This case concerned a minibinder of three helices set against an SGNH/GDSL hydrolase family protein from Gammaproteobacteria. The site posed a mixed chemical problem. Its centre was a target helix near the start of the chain, nonpolar for most of its length and then abruptly rich in arginine, with parts of two further segments beside it. A binder had to cover the greasy stretch without ignoring the charged end. Every structure and every effect on binding described here came from a structure prediction model's own assessment of the interface; nothing was measured in a laboratory.

Target sequence: MLDTLLLITLAPILVWQGRRVRQHTLRLPEAAGQRHGHLGQGRQLRVLVLGDSSAAGVGVSSQDNALAGQLAEQLSGQYQVTWQLLAETGITSAQLLRQLQDTAAQDYDCAVLAIGVNDVTACTADSLWLAQLQSLHETLCATFNVQHIFISAIPPMQHFTALPWPLSGYLGRRARRLNRLTAELAEQSSGLTFMPIDLGVDPQMLAADGFHPSQAAYKLWAEQVAALIKGTAFK
Starting binder sequence: MTIREEKEEFLEKVDELQKEIIKGLPTENVSPEDMAFLEFPMKLMRAQFRKIIEENEDLSVDEFKDKLEDMADDFFRKFFFLD

A model of the two together, with the target as the first chain:
């Protein structure tokens, strides 16, 4: 919850800035290419990547250069990787849960979850955010036999060049709050890891829209995710 | 200092902070018409906050702040959109 003085002071300013950002933000497409693949040598590893526009690769032209493609390539030196992407621009955690529940059952070893920016901008309540993460965890384990879920941190929105101050600060504060709750949930849950992904604050880590990852950011993001997956024992 | 005076002092602090924040806003490509879209909701909320002081003399300072926060949150949730 924001400080009382802060929200009372900022509300009309934030509404005004949100309207202006929505009117002026460059809209980039999702990355093209296949949303599944198979590559590499070694032990079998089946990976489900799920989330919103960043998981879908907004900011780069090809899935090969987005999170899922980069991750699969990074893992392929150690594993025979089968990967699938379930992602859609603009969805909240609740919408992702609904899509997952409508998806035909299939077995995976791990899942990478990149969701939450739209929950921040849609003002999803803290309790609802946690409830949706718990339901995603339960569904992935029960229906898809996922052994381990890696939840990527909501990015530091205070550094998005598309977002003017104080809106950037306000959304950044909410993102950090949801990340703290997610980290606490992960610590209390077996098979759930919160990934505090660090892409730095260099503007070159943002795509042309000032909001989504650049190709360099997707590569660094995938490297950090791959390191955590390689450090995890699967049955 | 009376409870009413504390409530009024709080609103004065809100007004001062809003003025400072507006001074620091990026003004590139902001027309006077765009600024009016900020100024009208601010004026309306200020009037609503002062109305709460007049209609709710029994509230403590903390209860007053909570009521203002609820109003600001309702406004924000109803009108904030970022696709």
């Amino acid at each position: 919850m924001l400080d009382t003085l802060l929200l009372i002071t900022l509300a009309p300013i934030l509404v005004w800035q949100g309207r202006r950002v929505r009117q002026h933000t460059l809209r980039l497409p999702e990355a093209a290419g296949q949303r599944h693949g198979h590559l590499g040598q070694g032990r079998q590893l089946r990976v489900l990547v799920l989330g919103d526009s960043s998981a879908a690769g907004v900011g780069v032209s090809s899935q090969d250069n987005a999170l899922a493609g980069q991750l699969a390539e990074q893992l392929s030196g150690q594993y025979q990787v089968t990967w699938q992407l379930l992602a859609e621009t603009g969805i909240t955690s609740a919408q992702l849960l609904r899509q997952l529940q409508d998806t035909a059952a299939q077995d995976y070893d791990c899942a990478v979850l990149a969701i939450g920016v739209n929950d921040v901008t849609a003002c999803t309540a803290d309790s609802l955010w946690l409830a949706q993460l718990q339901s995603l965890h339960e569904t992935l384990c029960a229906t898809f036999n996922v052994q381990h879920i890696f939840i990527s941190a909501i990015p530091p929105m205070q550094h998005f060049t598309a977002l003017p101050w104080p809106l950037s600060g306000y959304l950044g504060r909410r993102a950090r709050r949801l990340n703290r709750l997610t980290a606490e949930l992960a610590e209390q849950s077996s098979g759930l890891t919160f990934m505090p992904i660090d892409l730095g604050v260099d503007p070159q880590m943002l795509a042309a829209d000032g909001f989504h990852p650049s190709q360099a950011a997707y590569k660094l993001w995938a490297e950090q995710v791959a390191a955590l997956i390689k450090g995890t024992a699967f049955k | 200092m009376t409870i009413r005076e504390e409530k009024e002092e709080f609103l004065e602090k809100v007004d001062e902070l809003q003025k400072e924040i507006i001074k620091g806003l990026p003004t590139e490509n902001v027309s006077p018409e765009d600024m009016a879209f900020l100024e009208f909701p601010m004026k309306l909320m200020r009037a609503q906050f002062r109305k709460i002081i007049e209609e709710n003399e029994d509230l403590s300072v903390d209860e007053f702040k909570d009521k203002l926060e609820d109003m600001a949150d309702d406004f924000f949730r109803k009108f904030f959109f970022l696709d």

In the starting model, binder Phe10, Lys13 and Leu17 lay against target Leu5, while Leu38, Met42 and Met45 covered Ile13, Trp16 and Pro12. Binder Phe76 and Phe80 filled the region around target Leu14, Leu167 and Tyr170. Binder Asp34 formed a salt bridge with target Arg20. This design was the first incumbent.

The first step was P26E/L38M, and it was predicted to bind far more weakly, so the incumbent stayed. Pro26, in a loop, had no steady partner on the target, whereas Leu38 had packed against target Ile13 and Trp16. The model could no longer place the binder with confidence. Methionine is also nonpolar, so the contacts do not explain the size of the loss.

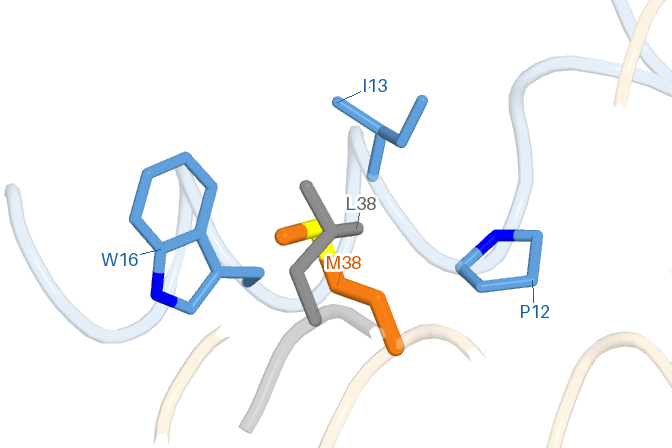
Binder mutation L38M beside target Pro12, Ile13 and Trp16, with the old side chain gray, the new one orange and the target's residues blue. Throughout, dashed lines are the polar contacts of just the one model drawn; the discussion ignores those that don't recur across predictions.

Next came M42T/L82A, which fell far behind in the prediction and was dropped. Met42 had rested on target Pro12, and Leu82 on target Val21 and Thr121. Again no reliable placement emerged. Both replacements were smaller, which may have left the surface less well covered, but the pair does not show which one mattered.

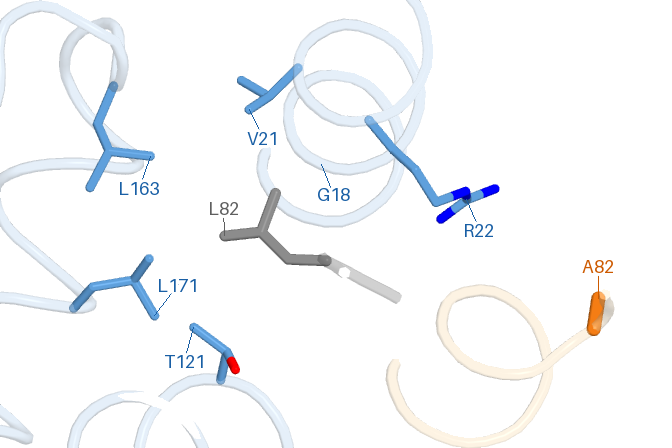
Binder mutation L82A, laid onto the earlier design's pose, near target Val21, Arg22 and Thr121.

E69D, tested alone, was also predicted to bind far more weakly, and the incumbent was kept. Glu69, on the third binder helix, had hydrogen-bonded to target Thr4 and packed against it. Aspartate keeps the charge but is shorter, so it probably could not serve Thr4 as well; the model gave no dependable pose.

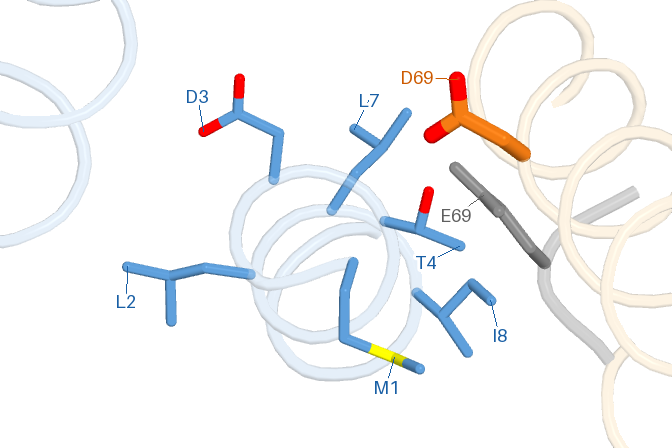
Binder mutation E69D near target Thr4, Leu7 and Ile8.

I21F/P26M/M45L came out far behind, and none of it was carried forward. Ile21 had touched target Ile13, Trp165 and Pro166, Met45 had covered Pro12, and Pro26 had made no steady contact. The binding arrangement was lost from the prediction. The bulkier phenylalanine may have fitted poorly at position 21, though the trio leaves this unproven.

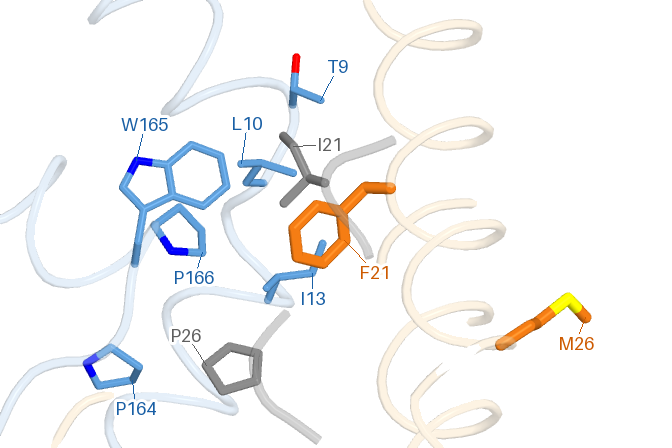
Binder mutations I21F and P26M near target Ile13, Trp165 and Pro166.

With L38I/M45E/L82M, predicted binding was again far weaker, and the incumbent stood. The original side chains had covered target Ile13 and Trp16, Pro12, and Val21 with Thr121, respectively. The model could not settle on a pose. A charged glutamate facing nonpolar Pro12 is a plausible liability, but it was not isolated.

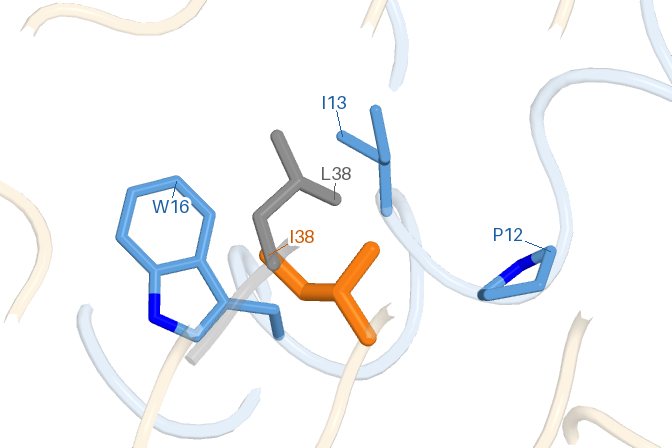
Binder mutation L38I beside target Pro12, Ile13 and Trp16.

L68W/L82Q fared no better: it was far behind in the prediction and was set aside. Leu68 had packed on target Ile8, and Leu82 on Val21 and Thr121. Once more, the binder had no trustworthy placement. Glutamine's polar end was probably a poor match for Val21, while the effect of the large tryptophan remained unresolved.

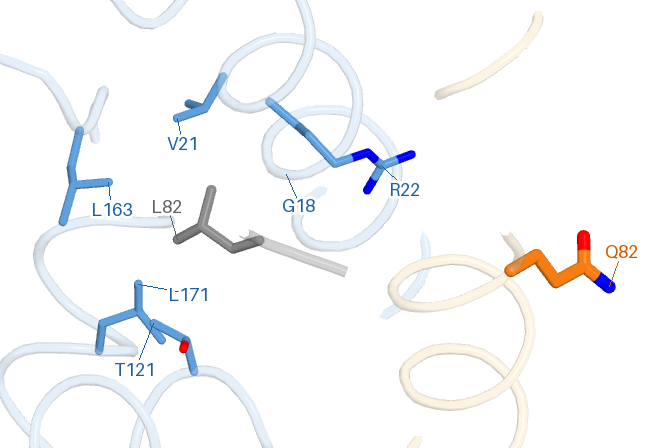
Binder mutation L82Q, laid onto the earlier design's pose, near target Val21, Arg22 and Thr121.

F76H/L82V was predicted to bind more weakly, though this time the pose held; the incumbent remained. Phe76 had packed on target Leu14, Cys123 and Tyr170. His76 only grazed Ala11, Leu14, Val15 and Tyr170, and Val82 merely brushed Arg22. Binder Arg77 also lost its side-chain hydrogen bond to the backbone of Cys123. Histidine, more polar than phenylalanine, probably suited this nonpolar pocket less well.

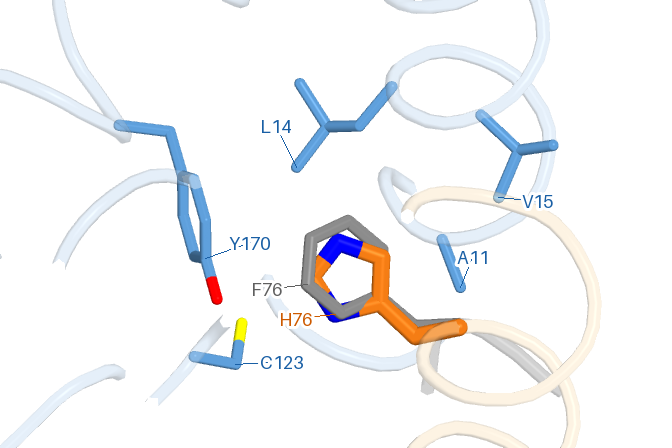
Binder mutation F76H near target Leu14, Val15, Cys123 and Tyr170.

The single mutation F79E finished level with the incumbent and was not adopted. Phe79 had packed on target Val15. Glu79 kept that contact and added a salt bridge to target Arg19, as opposite charges would allow. Elsewhere, Arg77 lost its hydrogen bond to the Cys123 backbone and Ala72 its contact with Leu7, which may have offset the gain.

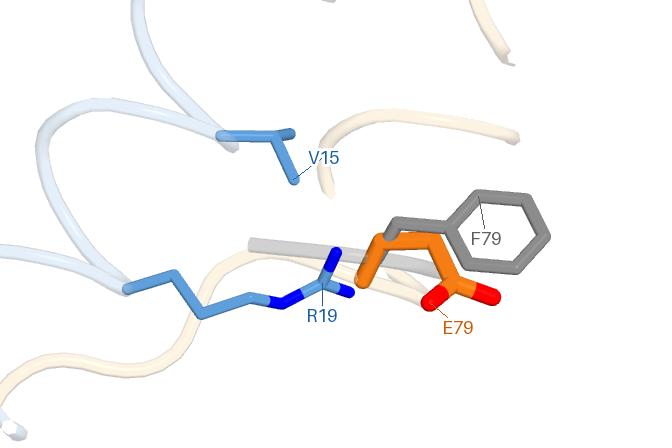
Binder mutation F79E beside target Val15 and Arg19.

E69L/R77F/F81D was predicted to bind far more weakly, and the incumbent was retained. Leu69 packed on target Thr4 and Ile8, but the hydrogen bond to Thr4 was gone. Phe77 found no steady partner where Arg77 had engaged Cys123. Asp81 only skimmed Ala122, giving up the former backbone hydrogen bond to Arg22. The lost polar links probably contributed, in shares that cannot be separated.

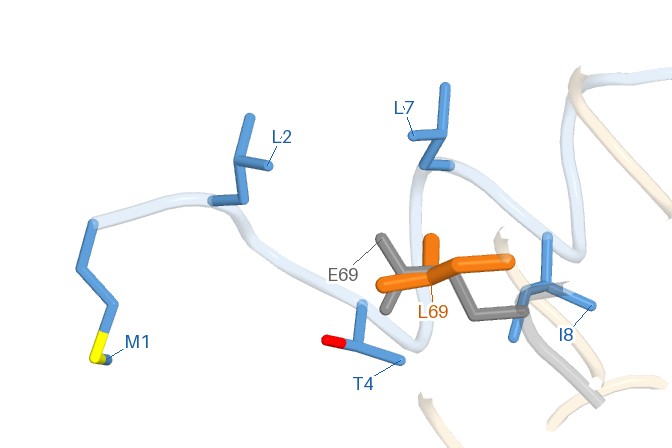
Binder mutation E69L near target Thr4, Leu7 and Ile8.

P41M/M42T/F81H was predicted to bind more tightly and became the incumbent. Pro41 had just grazed target Pro12; Met41 packed on both Pro12 and Val15. Thr42 kept its contact with Pro12, while His81 only skimmed Arg22 and lost the backbone hydrogen bond there. Methionine's longer nonpolar side chain probably helped, but the three mutations were never separated. Thr42 had earlier appeared in a failed pair, so its effect alone stayed unknown.

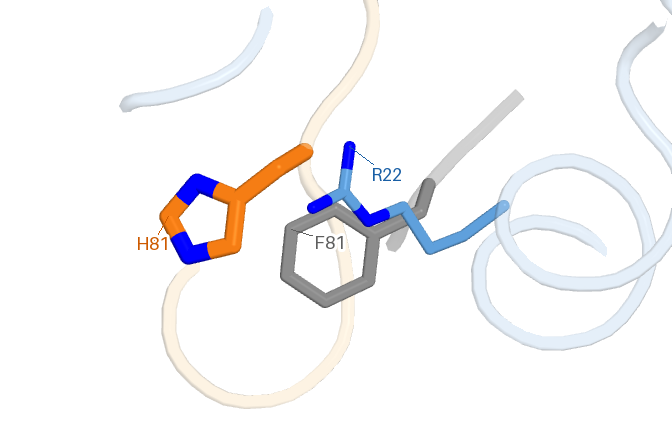
Binder mutation F81H near target Arg22, with the old binder laid onto the new pose.

F79E was then tried on this new background. It came out ahead in the prediction and was carried forward. Phe79 had again packed on target Val15. Glu79 preserved that contact and formed salt bridges with both Arg19 and Arg22, while its backbone hydrogen-bonded to Arg22. Reaching a second arginine may explain why the same mutation did more here than before.

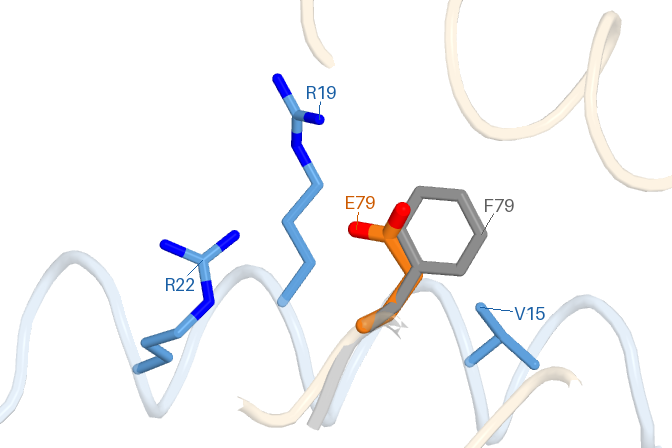
Binder mutation F79E beside target Val15, Arg19 and Arg22.

F37W/T42W/K65S dropped far behind the incumbent and was rejected. Trp37 kept target Val15 and Trp16 but lost Arg19. Trp42 still packed on Pro12 and gained a side-chain hydrogen bond to the Thr9 backbone; Ser65 hydrogen-bonded to Thr4. Binder Gln18, however, lost its hydrogen bonds to the backbones of Ile8 and Thr9. With gains and losses so mixed, the contacts do not account for so large a drop.

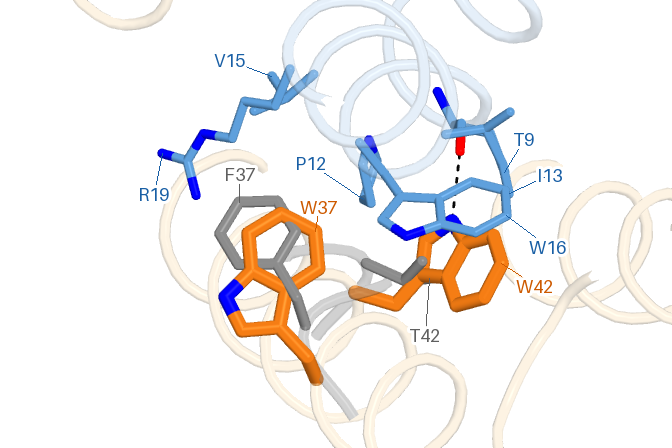
Binder mutations F37W and T42W near target Thr9, Pro12, Trp16 and Arg19, with the old binder laid onto the new pose.

The next step, Q18S/F49L/F80V, was predicted to bind more weakly, leaving the incumbent in place. Ser18 only brushed target Thr9, without Gln18's hydrogen bonds to the Ile8 and Thr9 backbones. Leu49 touched Ile8 lightly where Phe49 had packed. Val80 met Val15, Gly18 and Arg22 but lost Val21 and Thr121. All three side chains were smaller, which probably thinned the contact, and the whole binder shifted.

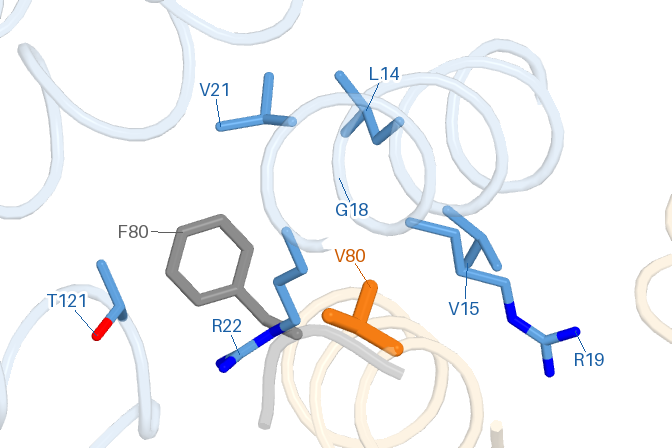
Binder mutation F80V near target Val15, Gly18, Val21 and Thr121.

I21L on its own was predicted to bind about as well as the incumbent, which was kept. Ile21 had packed on target Leu10; Leu21 packed on Ile13 instead. The binder's Asp34 lost its backbone hydrogen bond to Trp16. Leucine and isoleucine are similar in size and both nonpolar, consistent with so small a change.

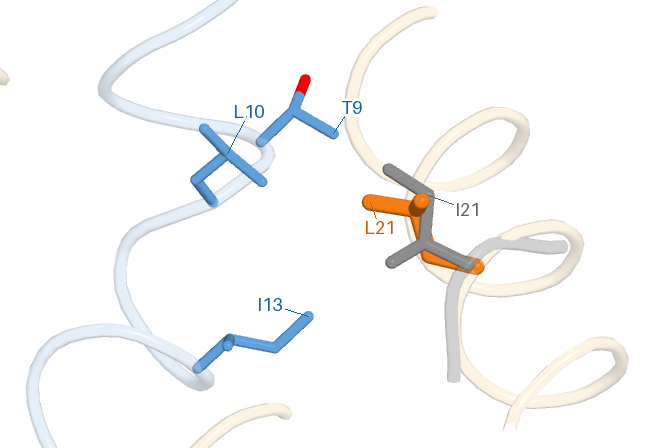
Binder mutation I21L near target Thr9, Leu10 and Ile13.

F80E, also a single change, was predicted to bind far more weakly and went no further. Phe80 had packed on target Gly18, Val21 and Thr121, whereas Glu80 barely met Arg22. A nearby arginine evidently did not compensate in the model; the likely cost was replacing a large aromatic group with a charged one.

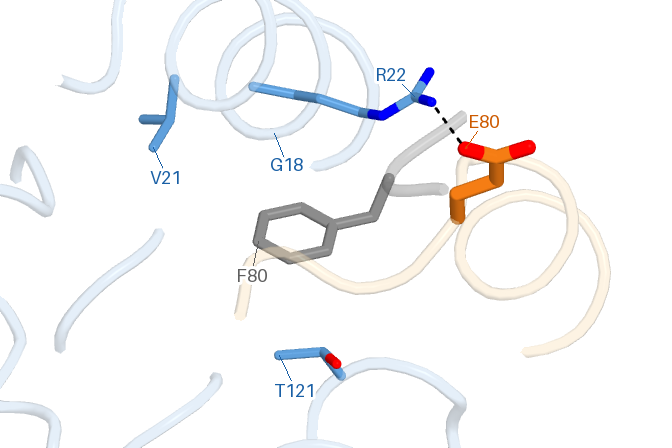
Binder mutation F80E near target Gly18, Val21, Arg22 and Thr121.

L17F/L68H/F76M likewise landed far behind, and the incumbent survived. Leu17 had packed on target Leu5 and Thr9, Leu68 on Ile8, and Phe76 on a broad patch including Leu14, Leu167, Tyr170 and Leu171. No credible pose was recovered. Polar histidine against Ile8 may have hurt, but the trio hides each contribution.

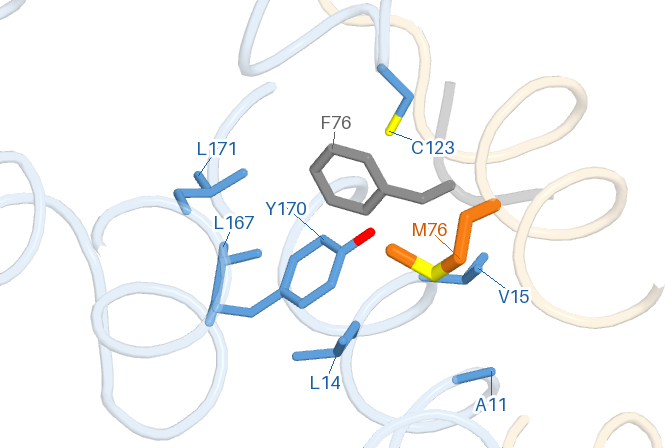
Binder mutation F76M near target Leu14, Leu167, Tyr170 and Leu171.

E57P/R77A was predicted to bind more tightly and replaced the incumbent. Residue 57, in a loop, had no steady target contact before or after. Arg77 had packed on target Ala122; Ala77 packed on both Ala122 and Cys123. A small nonpolar side chain plausibly suits these small neighbours, although the proline's share is unknown.

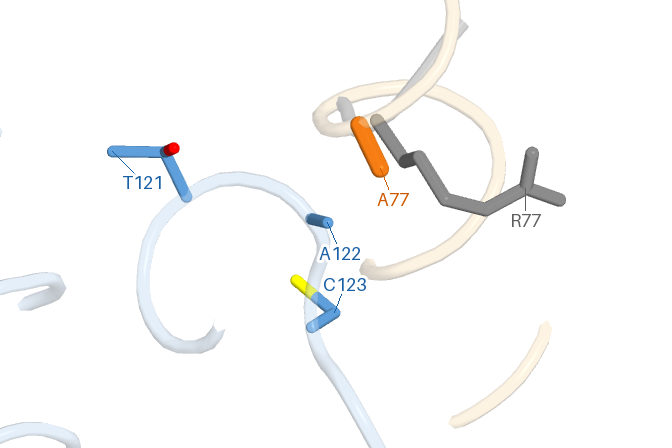
Binder mutation R77A near target Thr121, Ala122 and Cys123.

This last incumbent was the best design overall, predicted to bind far more tightly than the start. It carried P41M, M42T, E57P, R77A, F79E and F81H.

Final binder sequence: MTIREEKEEFLEKVDELQKEIIKGLPTENVSPEDMAFLEFMTKLMRAQFRKIIEENPDLSVDEFKDKLEDMADDFFAKEFHLD

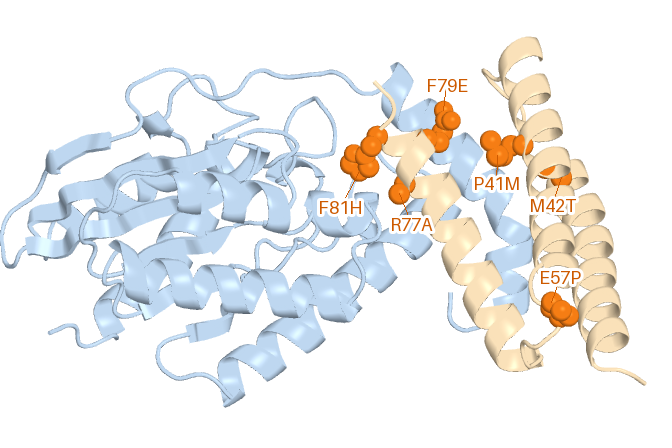
The whole final complex, with the target pale blue, the binder pale orange and the side chains that differ from the start shown as orange spheres.

What the predictions favor is a binder that matches each part of this site in kind. Along the target's nonpolar helix, they favor leucine at 17, 38 and 68, phenylalanine at 49, and methionine at 41 and 45, although these positions changed only in company. Position 21 accepted isoleucine or leucine equally. Phenylalanine at 80 has the firmest support, since glutamate alone there was far worse; phenylalanine at 76 is favored too, but its replacements were never tested singly.

Polar groups pay where they have a partner. Glu69 suits Thr4, and even the shorter aspartate failed alone. Glu79 suits Arg19 and Arg22, with a benefit that depended on the background. In the final model Asp34 paired with Arg20, and Asp73 with Arg174, though neither was varied. His81 hydrogen-bonded to Thr121 and to the backbones of Thr121 and Ala122, and Ala77 sat against Ala122 and Cys123; both arrived in successful combinations, so their separate worth is uncertain.

The predictions advise against placing a charge in the pocket filled by Phe80, shortening Glu69, or casually replacing Leu82, whose every substitute came out behind, always alongside another mutation. A negative charge is favored beside the arginines only where it can reach them without giving up nonpolar cover.